The target is a luciferase-like monooxygenase family protein from Actinomycetes, possibly a single domain of it: MGESKLNRYGVWKGGPVTPEQARTIEDLGYGSVWVGGVFTADLAYVEPLLAVTENLTVASGIVNIWTSPVDEIAAAFHRIEAAYPGRFLLGVGAGHPEASAEYRKPYDALVEYLDGLDAAGVPKERRVLAALGPRC

The starting binder is an antibody Fv: VH: EVQLVESGGGLVQPGGSLRLSCAASGYTVSNHATHWVRQAPGKGLEWVGYNYQSKGSSNYNEKFKGRFTISSDKSKNTAYLQMNSLRAEDTAVYYCSRGYGPALFEYWGQGTLVTVSS VL: DIQMTQSPSSLSASVGDRVTITCRASQAVYISLAWYQQKPGKAPKLLIYSASYLDTGVPSRFSGSGSGTDFTLTISSLQPEDFATYYCQEYRTFPWTFGQGTKVEIK

Structure prediction before any mutation:
């Protein structure tokens, strides 16, 4: 038995994950950790979690397209990928635009955002889409 | 408890070969990257390379130009540093380390001294 | 290869002093930067990773800062057990490289 049966499962957390918590999640045999409550487009919280783990995948759960410029997110993705190939998944969604001065249809905004990620070279298989609207 | 113990150091003539051992306990050596780092007397640290057997992954400092090879034996839970064509400048204490992630050296052995001298 | 240059090469300090050591990378490493402490005859000990994150059990008087090329290790109030040699290490691009070390000696 090389790997835990939990490897197919992830842990979701609605707030910050510490490097010690990421280490513990991996030691318990989980394959991924999904970090909610992301507040900056540079995704700086990601590398410290990857640095202290061997195989754990870190995922944003989620990047809010209303508050996170697509070009900054794409740059952060490529920065992380260069250091930790295959260990970051980019979760994106249309969350609540309450803090935004602009309202657009969530579906159209998400499509436009994904087109921006395509143009910036973020692979489609490295993204995870959240449900649209307030029910997500 | 993770522990690493190096052995196999000693005096060797230039051009000779030596195999260092890194006996691991508290974890399975083939499931982690094993790094070797050396330190010449009175000098700083120099990364030699790593091997991660179960992933089939390795990388080496090109300074050694294929003279050094890192391997492991799962049945003995031991990693090895094979050093060939040794030179006087290879004189150093050699440490093995189990990294956290691909590059952080959290666990270290005590080191073993290799002296290359005629 | 990335060259890591530490300053100063050595310093003398008294217990209670604030000590600052710098490390400069020849190429940007973002935050892929660690600090190690080494006492004579012992293996190095990891202190800080990702430029500013303390490893488990490291006293809070140690702190790290920086991103890109310029990094700092600070000991806010030097203790007797802190007299050692300190190394920075980048882990952005193979081969992993260390700074030349900074020896902190008792005054």
């Amino acid at each position: 038995m090389g790997e835990s049966k939990l490897n197919r499962y992830g842990v979701w957390k609605g707030g910050p994950v510490t490097p010690e918590q990421a280490r513990t999640i991996e030691d318990l045999g989980y394959g991924s950790v999904w970090v909610g409550g992301v507040f900056t487009a540079d995704l700086a919280y990601v590398e410290p979690l990857l640095a202290v783990t061997e195989n754990l995948t870190v995922a944003s759960g989620i990047v809010n397209i209303w508050t996170s410029p697509v070009d900054e997110i794409a740059a952060a993705f490529h920065r992380i990928e260069a250091a930790y190939p295959g260990r970051f998944l980019l979760g994106v969604g249309a969350g609540h635009p309450e803090a935004s001065a602009e309202y657009r249809k969530p579906y159209d905004a998400l499509v436009e955002y994904l087109d921006g990620l395509d143009a910036a070279g973020v692979p489609k298989e490295r993204r995870v889409l959240a449900a649209l609207g307030p029910r997500c | 408890e993770v522990q690493l113990v190096e052995s196999g150091g000693g005096l060797v003539q230039p051009g000779g070969s030596l195999r260092l051992s890194c006996a691991a306990s508290g974890y399975t050596v083939s499931n982690h990257a094993t790094h070797w780092v050396r330190q010449a007397p009175g000098k700083g640290l120099e990364w030699v390379g790593y091997n991660y057997q179960s992933k089939g992954s390795s990388n080496y400092n090109e300074k050694f130009k294929g003279r050094f090879t890192i391997s492991s034996d799962k049945s003995k839970n031991t990693a090895y540093l094979q050093m060939n064509s040794l030179r006087a400048e290879d004189t150093a204490v050699y440490y093995c380390s189990r990294g956290y992630g691909p590059a952080l050296f959290e666990y270290w052995g005590q080191g073993t001294l290799v002296t290359v001298s005629s | 290869d990335i060259q890591m240059t530490q300053s100063p090469s050595s310093l003398s300090a008294s217990v209670g002093d604030r000590v600052t050591i710098t490390c400069r990378a020849s190429q940007a490493v973002y935050i892929s930067l660690a600090w190690y402490q080494q006492k004579p005859g012992k293996a190095p000990k990891l202190l800080i990773y990702s430029a500013s994150y303390l490893d488990t059990g490291v006293p809070s008087r140690f702190s790290g800062s920086g991103s890109g090329t310029d990094f700092t290790l600070t000991i806010s109030s030097l203790q007797p057990e802190d007299f050692a040699t300190y190394y920075c290490q980048e882990y952005r691009t193979f081969p992993w490289t260390f700074g030349q070390g900074t020896k902190v000696e008792i005054k």

The site combines helical residues, including Pro19, Arg23, Glu47, Pro48, Ala51, Val52 and Arg79, with loop residues such as Glu54, Asn55 and Tyr84. Binder residues are marked heavy or light and numbered sequentially along each chain; unmarked residues are the target's. All structures and outcomes here are computed predictions, with no binding measured. Each step is compared with the template, the best design so far.

## Step 1

Heavy p.Leu104Met / light p.Ser50Thr presumably makes the binder far inferior to the template in binding the target. Heavy Leu104, in CDR-H3, rests on Ala51, and light Ser50, in CDR-L2, on Pro48. The variant has no reliable pose. A longer or newly branched side chain may fit poorly against this helix, but either swap could be responsible.

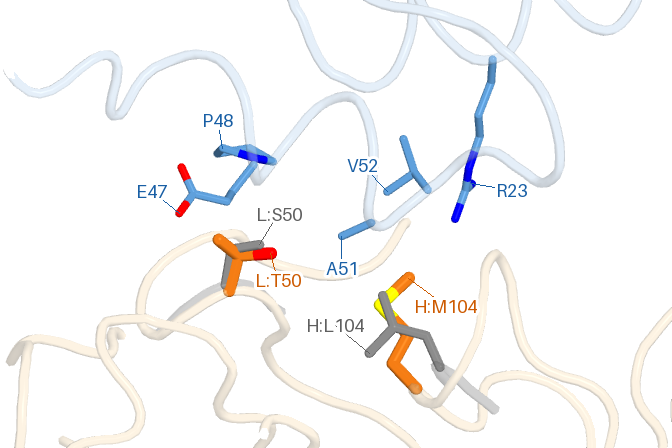
Heavy p.Leu104Met / light p.Ser50Thr near Pro48 and Ala51, with old side chains gray, new ones orange and target residues blue. The close-ups each come from a single predicted structure, whose polar contacts are dashed; only those that persist from model to model count as bonds in the text.

## Step 2

The heavy p.Gly99Asp / light p.Tyr30Arg change sharply decreases predicted affinity. Heavy Gly99 grazes Glu54, while light Tyr30, in CDR-L1, lies against Glu47 and Arg79. The variant cannot be placed with confidence. Each swap brings a charge toward a like charge, so repulsion is a plausible cause.

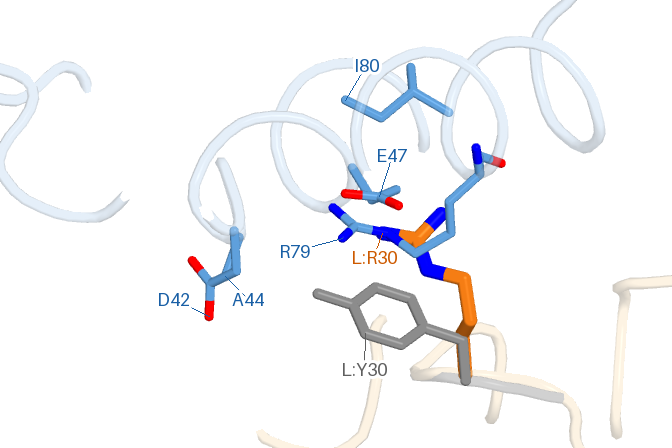
Light p.Tyr30Arg near Glu47 and Arg79, overlaid on the template's pose.

## Step 3

For light p.Tyr53Trp / light p.Arg92Asn, computed affinity is lower than the template's. Light Trp53 covers Pro19 and Pro48 just as the tyrosine does. Light Arg92, in CDR-L3, brushes Arg79, Ala82 and Ala83, whereas the shorter asparagine makes no lasting contact. That lost reach may matter, and a new backbone hydrogen bond between heavy Gly101 and Thr53 does not rescue the pair.

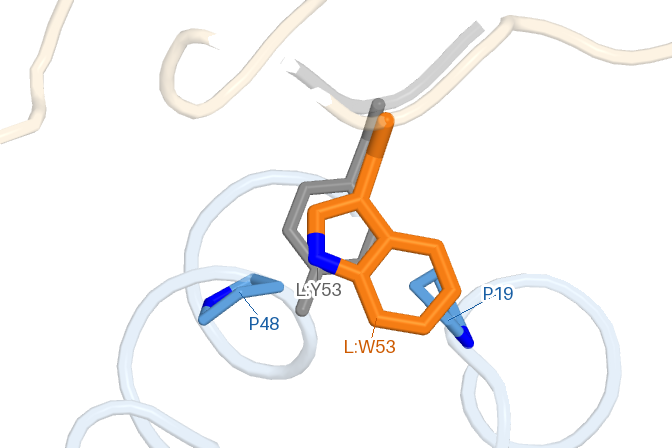
Light p.Tyr53Trp beside Pro19 and Pro48.

## Step 4

Introducing heavy p.Lys55Leu / heavy p.Gly101Ser is expected to lower binding greatly. In the template, heavy Lys55 of CDR-H2 hydrogen-bonds to Asn55, and heavy Gly101 skims the stretch from Ala51 to Glu54. No dependable pose emerges. Leucine's side chain cannot make that bond, and serine may crowd a close approach.

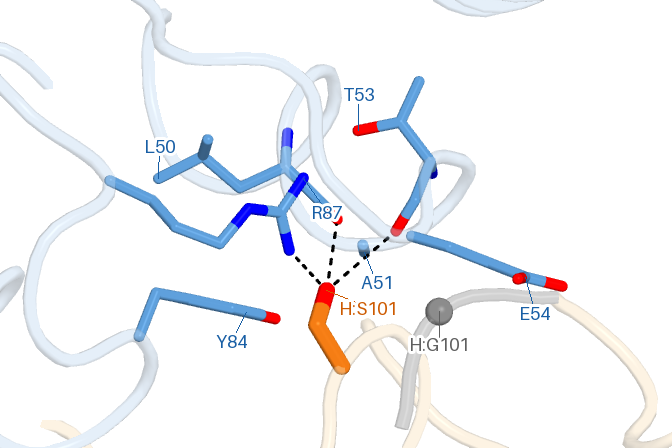
Heavy p.Gly101Ser near Ala51, Thr53 and Glu54.

## Step 5

The model suggests that heavy p.Tyr52Thr / heavy p.Gly101Lys leaves affinity much lower than before. Heavy Tyr52 has only glancing contact with Glu54 and Asn55, and heavy Gly101 lies alongside the same loop. The variant's placement is uncertain. Lysine might seem a good partner for Glu54, but its bulk may be hard to accommodate here.

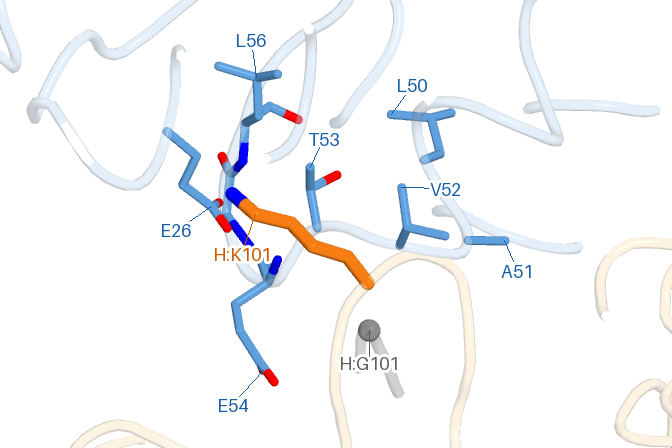
Heavy p.Gly101Lys near Val52, Thr53 and Glu54, overlaid on the template's pose.

## Step 6

Heavy p.Gly99Ser / light p.Tyr49His presumably makes the binder superior to the template in binding. Heavy Ser99 grazes Glu54 as the glycine does, and light His49, a framework residue, keeps the tyrosine's contacts with Pro19 and Val52. These unchanged partners do not explain the gain. Both swaps carry forward into the new template, in which the heavy Gly101 backbone hydrogen-bonds to Glu54.

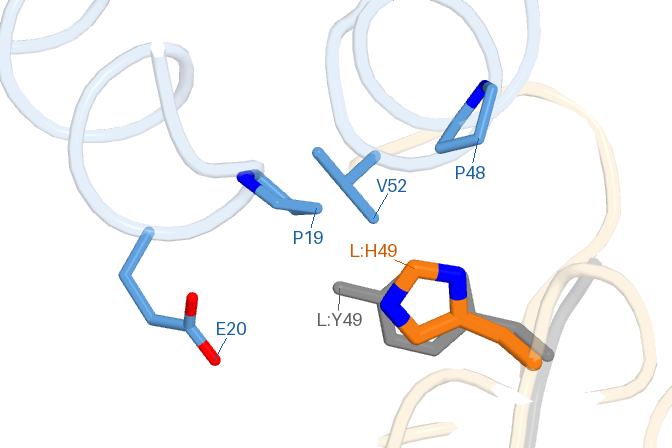
Light p.Tyr49His beside Pro19 and Val52.

## Step 7

The heavy p.Gly101Met / light p.Tyr53Leu change markedly decreases modelled affinity. It adds bulk where the heavy Gly101 backbone meets Glu54 and removes the light Tyr53 ring from Pro19 and Pro48. No trustworthy pose results. Aromatic faces pack well against proline, so losing the ring could hurt as well as replacing the glycine.

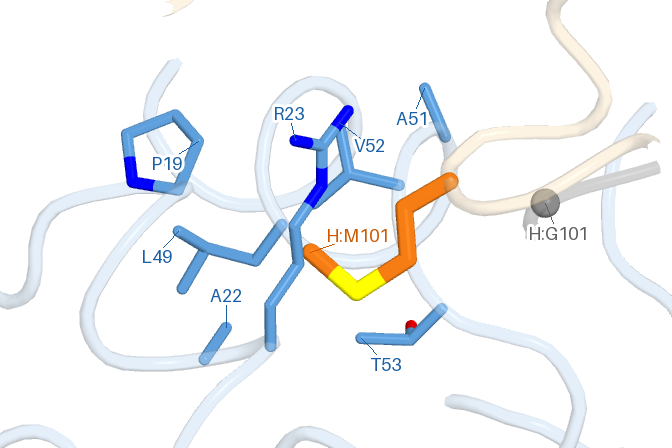
Heavy p.Gly101Met near Arg23, Val52 and Thr53, overlaid on the template's pose.

## Step 8

With heavy p.Gly101Lys / light p.Ser50Val, predicted affinity is far below the template's. The original residues supply the backbone bond to Glu54 and a contact with Pro48, while the variant finds no convincing pose. Threonine and valine at light 50 both branch near the backbone, which may crowd Pro48, although neither is tested alone.

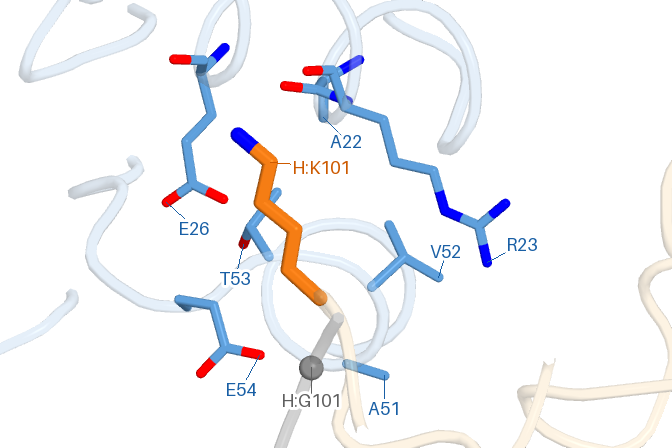
Heavy p.Gly101Lys near Arg23, Glu26 and Glu54, overlaid on the template's pose.

## Step 9

Introducing light p.His49Val / light p.Tyr53Trp is predicted to lower binding steeply. Light His49 sits on Pro19 and Val52, but valine only just reaches Val52. Light Trp53 keeps Pro19 and trades Pro48 for Glu20, Arg23 and Val52. Elsewhere, light Tyr30 picks up Ala44 and light Tyr91 picks up Ala51. The added contacts apparently cannot replace the original fit of two rings around the prolines.

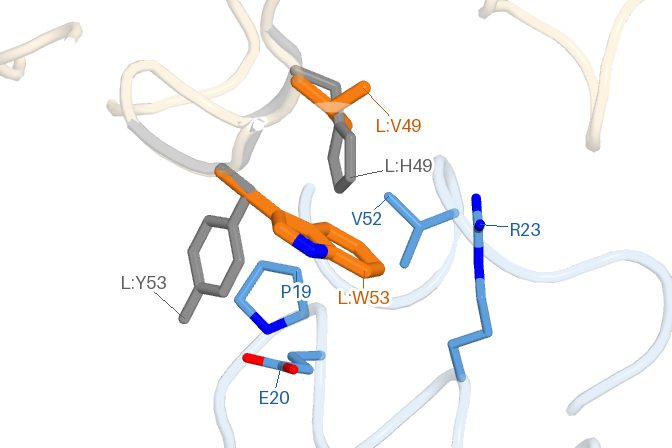
Light p.His49Val / light p.Tyr53Trp near Pro19, Glu20, Arg23 and Val52, with the template overlaid on the variant's pose.

## Step 10

The model suggests that heavy p.Tyr52His / heavy p.Tyr100Met leaves affinity higher than before. Heavy His52 gives up the tyrosine's faint contact with Glu54 and Asn55. Heavy Tyr100 lies against Arg23 and hydrogen-bonds to Asp27; methionine loses that bond but packs against both Arg23 and Val52. A flexible, nonpolar chain may suit the surface formed by valine and the arginine's hydrocarbon stem, though the credit cannot be divided. Both swaps join the template.

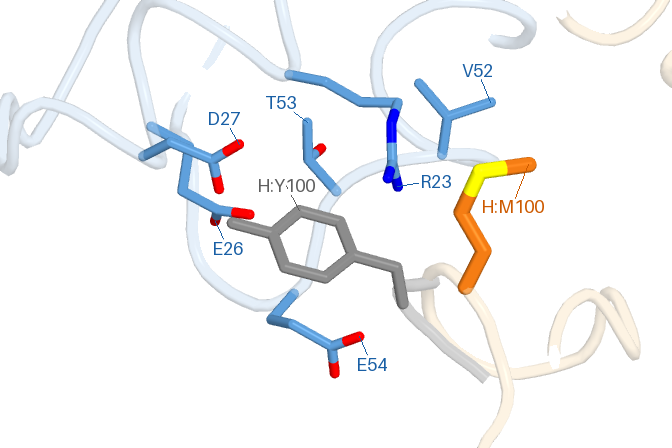
Heavy p.Tyr100Met near Arg23, Asp27 and Val52.

## Step 11

Heavy p.Met100Thr / heavy p.Pro102Val presumably leaves the binder inferior to the template in binding. Heavy Thr100 keeps Arg23 but loses Val52. Heavy Val102 retains the proline's contact with Tyr84 and adds a backbone hydrogen bond to Ala51, while heavy Glu106 and light Asp55 form salt bridges with Arg23. These polar gains may be outweighed by reduced nonpolar packing or by losing proline's rigidity.

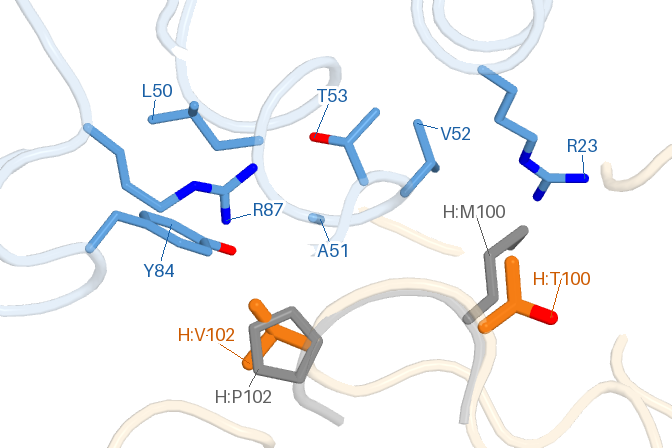
Heavy p.Met100Thr / heavy p.Pro102Val near Arg23, Ala51, Val52 and Tyr84.

## Step 12

The heavy p.Gly101Leu / light p.Tyr30Phe change decreases computed affinity. Heavy Leu101 loses the backbone bond to Glu54 and merely brushes Tyr84 and Arg87. Heavy Met100 leaves Arg23 for Thr53 and Glu54, and heavy Glu106 forms a salt bridge with Arg23. Light Phe30 keeps Glu47 and Arg79 and adds Ala44. The rearranged CDR-H3 thus looks the likelier cause, although the missing tyrosine hydroxyl may contribute.

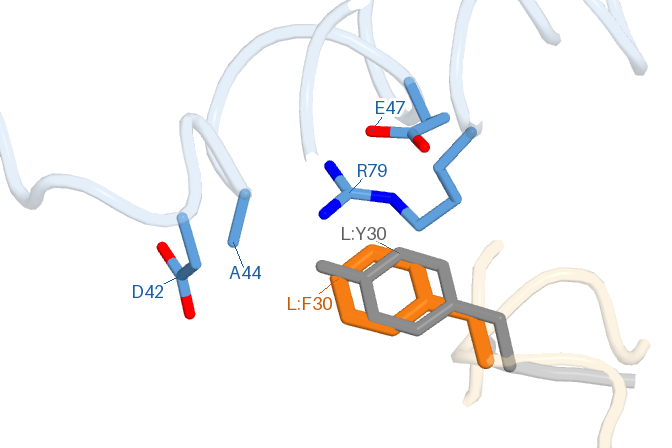
Light p.Tyr30Phe beside Ala44, Glu47 and Arg79.

## Step 13

For light p.Tyr30Val / light p.Tyr53Asn, expected affinity is much lower than the template's. Light Val30 loses Glu47 and Arg79 and only skims Ala44 and Pro48, while light Asn53 leaves both prolines for Glu20. The binder shifts, separating light His49 from Pro19 and heavy Met100 from Val52. Heavy Leu104 slides from Ala51 to Val52, as heavy Pro102 and heavy Ala103 move onto Ala51. The two tyrosine rings probably help hold the binder in register.

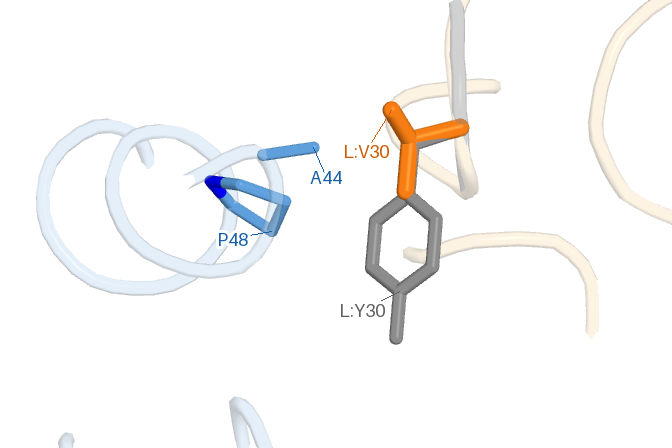
Light p.Tyr30Val near Ala44 and Pro48, with the template overlaid on the variant's pose.

## Step 14

Introducing heavy p.Gly101Asp / heavy p.Pro102Leu is predicted to lower binding substantially. The template's residues bond to Glu54 through the backbone and rest on Tyr84, respectively; the variant has no credible pose. Aspartate could be repelled by Glu54, and replacing adjacent glycine and proline residues may reshape the loop.

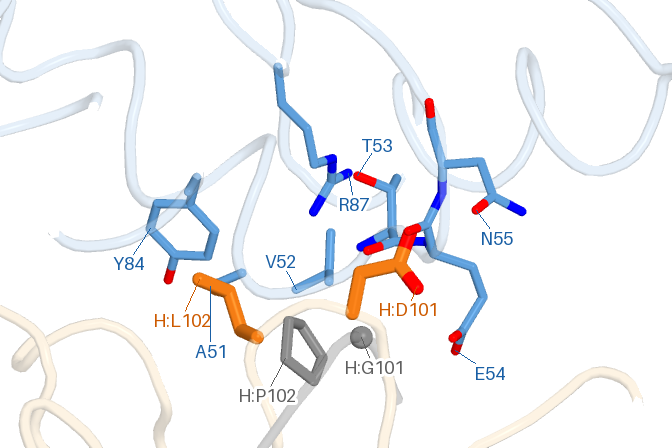
Heavy p.Gly101Asp / heavy p.Pro102Leu near Glu54 and Tyr84, overlaid on the template's pose.

## What the target wants

The best design is the template from step 10: VH: EVQLVESGGGLVQPGGSLRLSCAASGYTVSNHATHWVRQAPGKGLEWVGYNHQSKGSSNYNEKFKGRFTISSDKSKNTAYLQMNSLRAEDTAVYYCSRSMGPALFEYWGQGTLVTVSS VL: DIQMTQSPSSLSASVGDRVTITCRASQAVYISLAWYQQKPGKAPKLLIHSASYLDTGVPSRFSGSGSGTDFTLTISSLQPEDFATYYCQEYRTFPWTFGQGTKVEIK

It carries heavy p.Tyr52His / heavy p.Gly99Ser / heavy p.Tyr100Met / light p.Tyr49His. Its interface is modelled with confidence, and it is predicted to bind far better than the starting design.

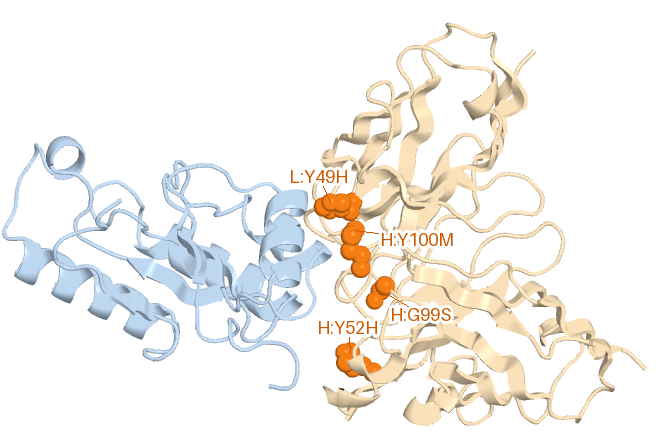
The final complex, with the target pale blue, the binder pale orange and side chains that differ from the start as orange spheres.

Because swaps come in pairs, single-position preferences remain inferences. In CDR-H3, the predictions favor a small neutral residue at heavy 99, a flexible nonpolar one at heavy 100 spanning Arg23 and Val52, and glycine at heavy 101, bonding to Glu54 through its backbone. Heavy Pro102 on Tyr84 and heavy Leu104 on Ala51 complete the loop's packing.

On the light chain they favor rings: light Tyr30 against Glu47 and Arg79, light His49 against Pro19 and Val52, and light Tyr53 across Pro19 and Pro48. Small light Ser50 and nonpolar light Ile31 also meet Pro48. Around this core, heavy His32 rests on Glu54, and hydrogen bonds link heavy Lys55 to Asn55 and the Glu54 backbone, heavy Tyr107 to Arg23, and light Arg92 to the Arg79 backbone.

The predictions argue against any side chain tried at heavy 101, branching at light 50, tryptophan at light 53, removing the light-chain rings, and placing like charges near Glu54 or Arg79. They favor preserving the close fit over adding polar contacts at its expense.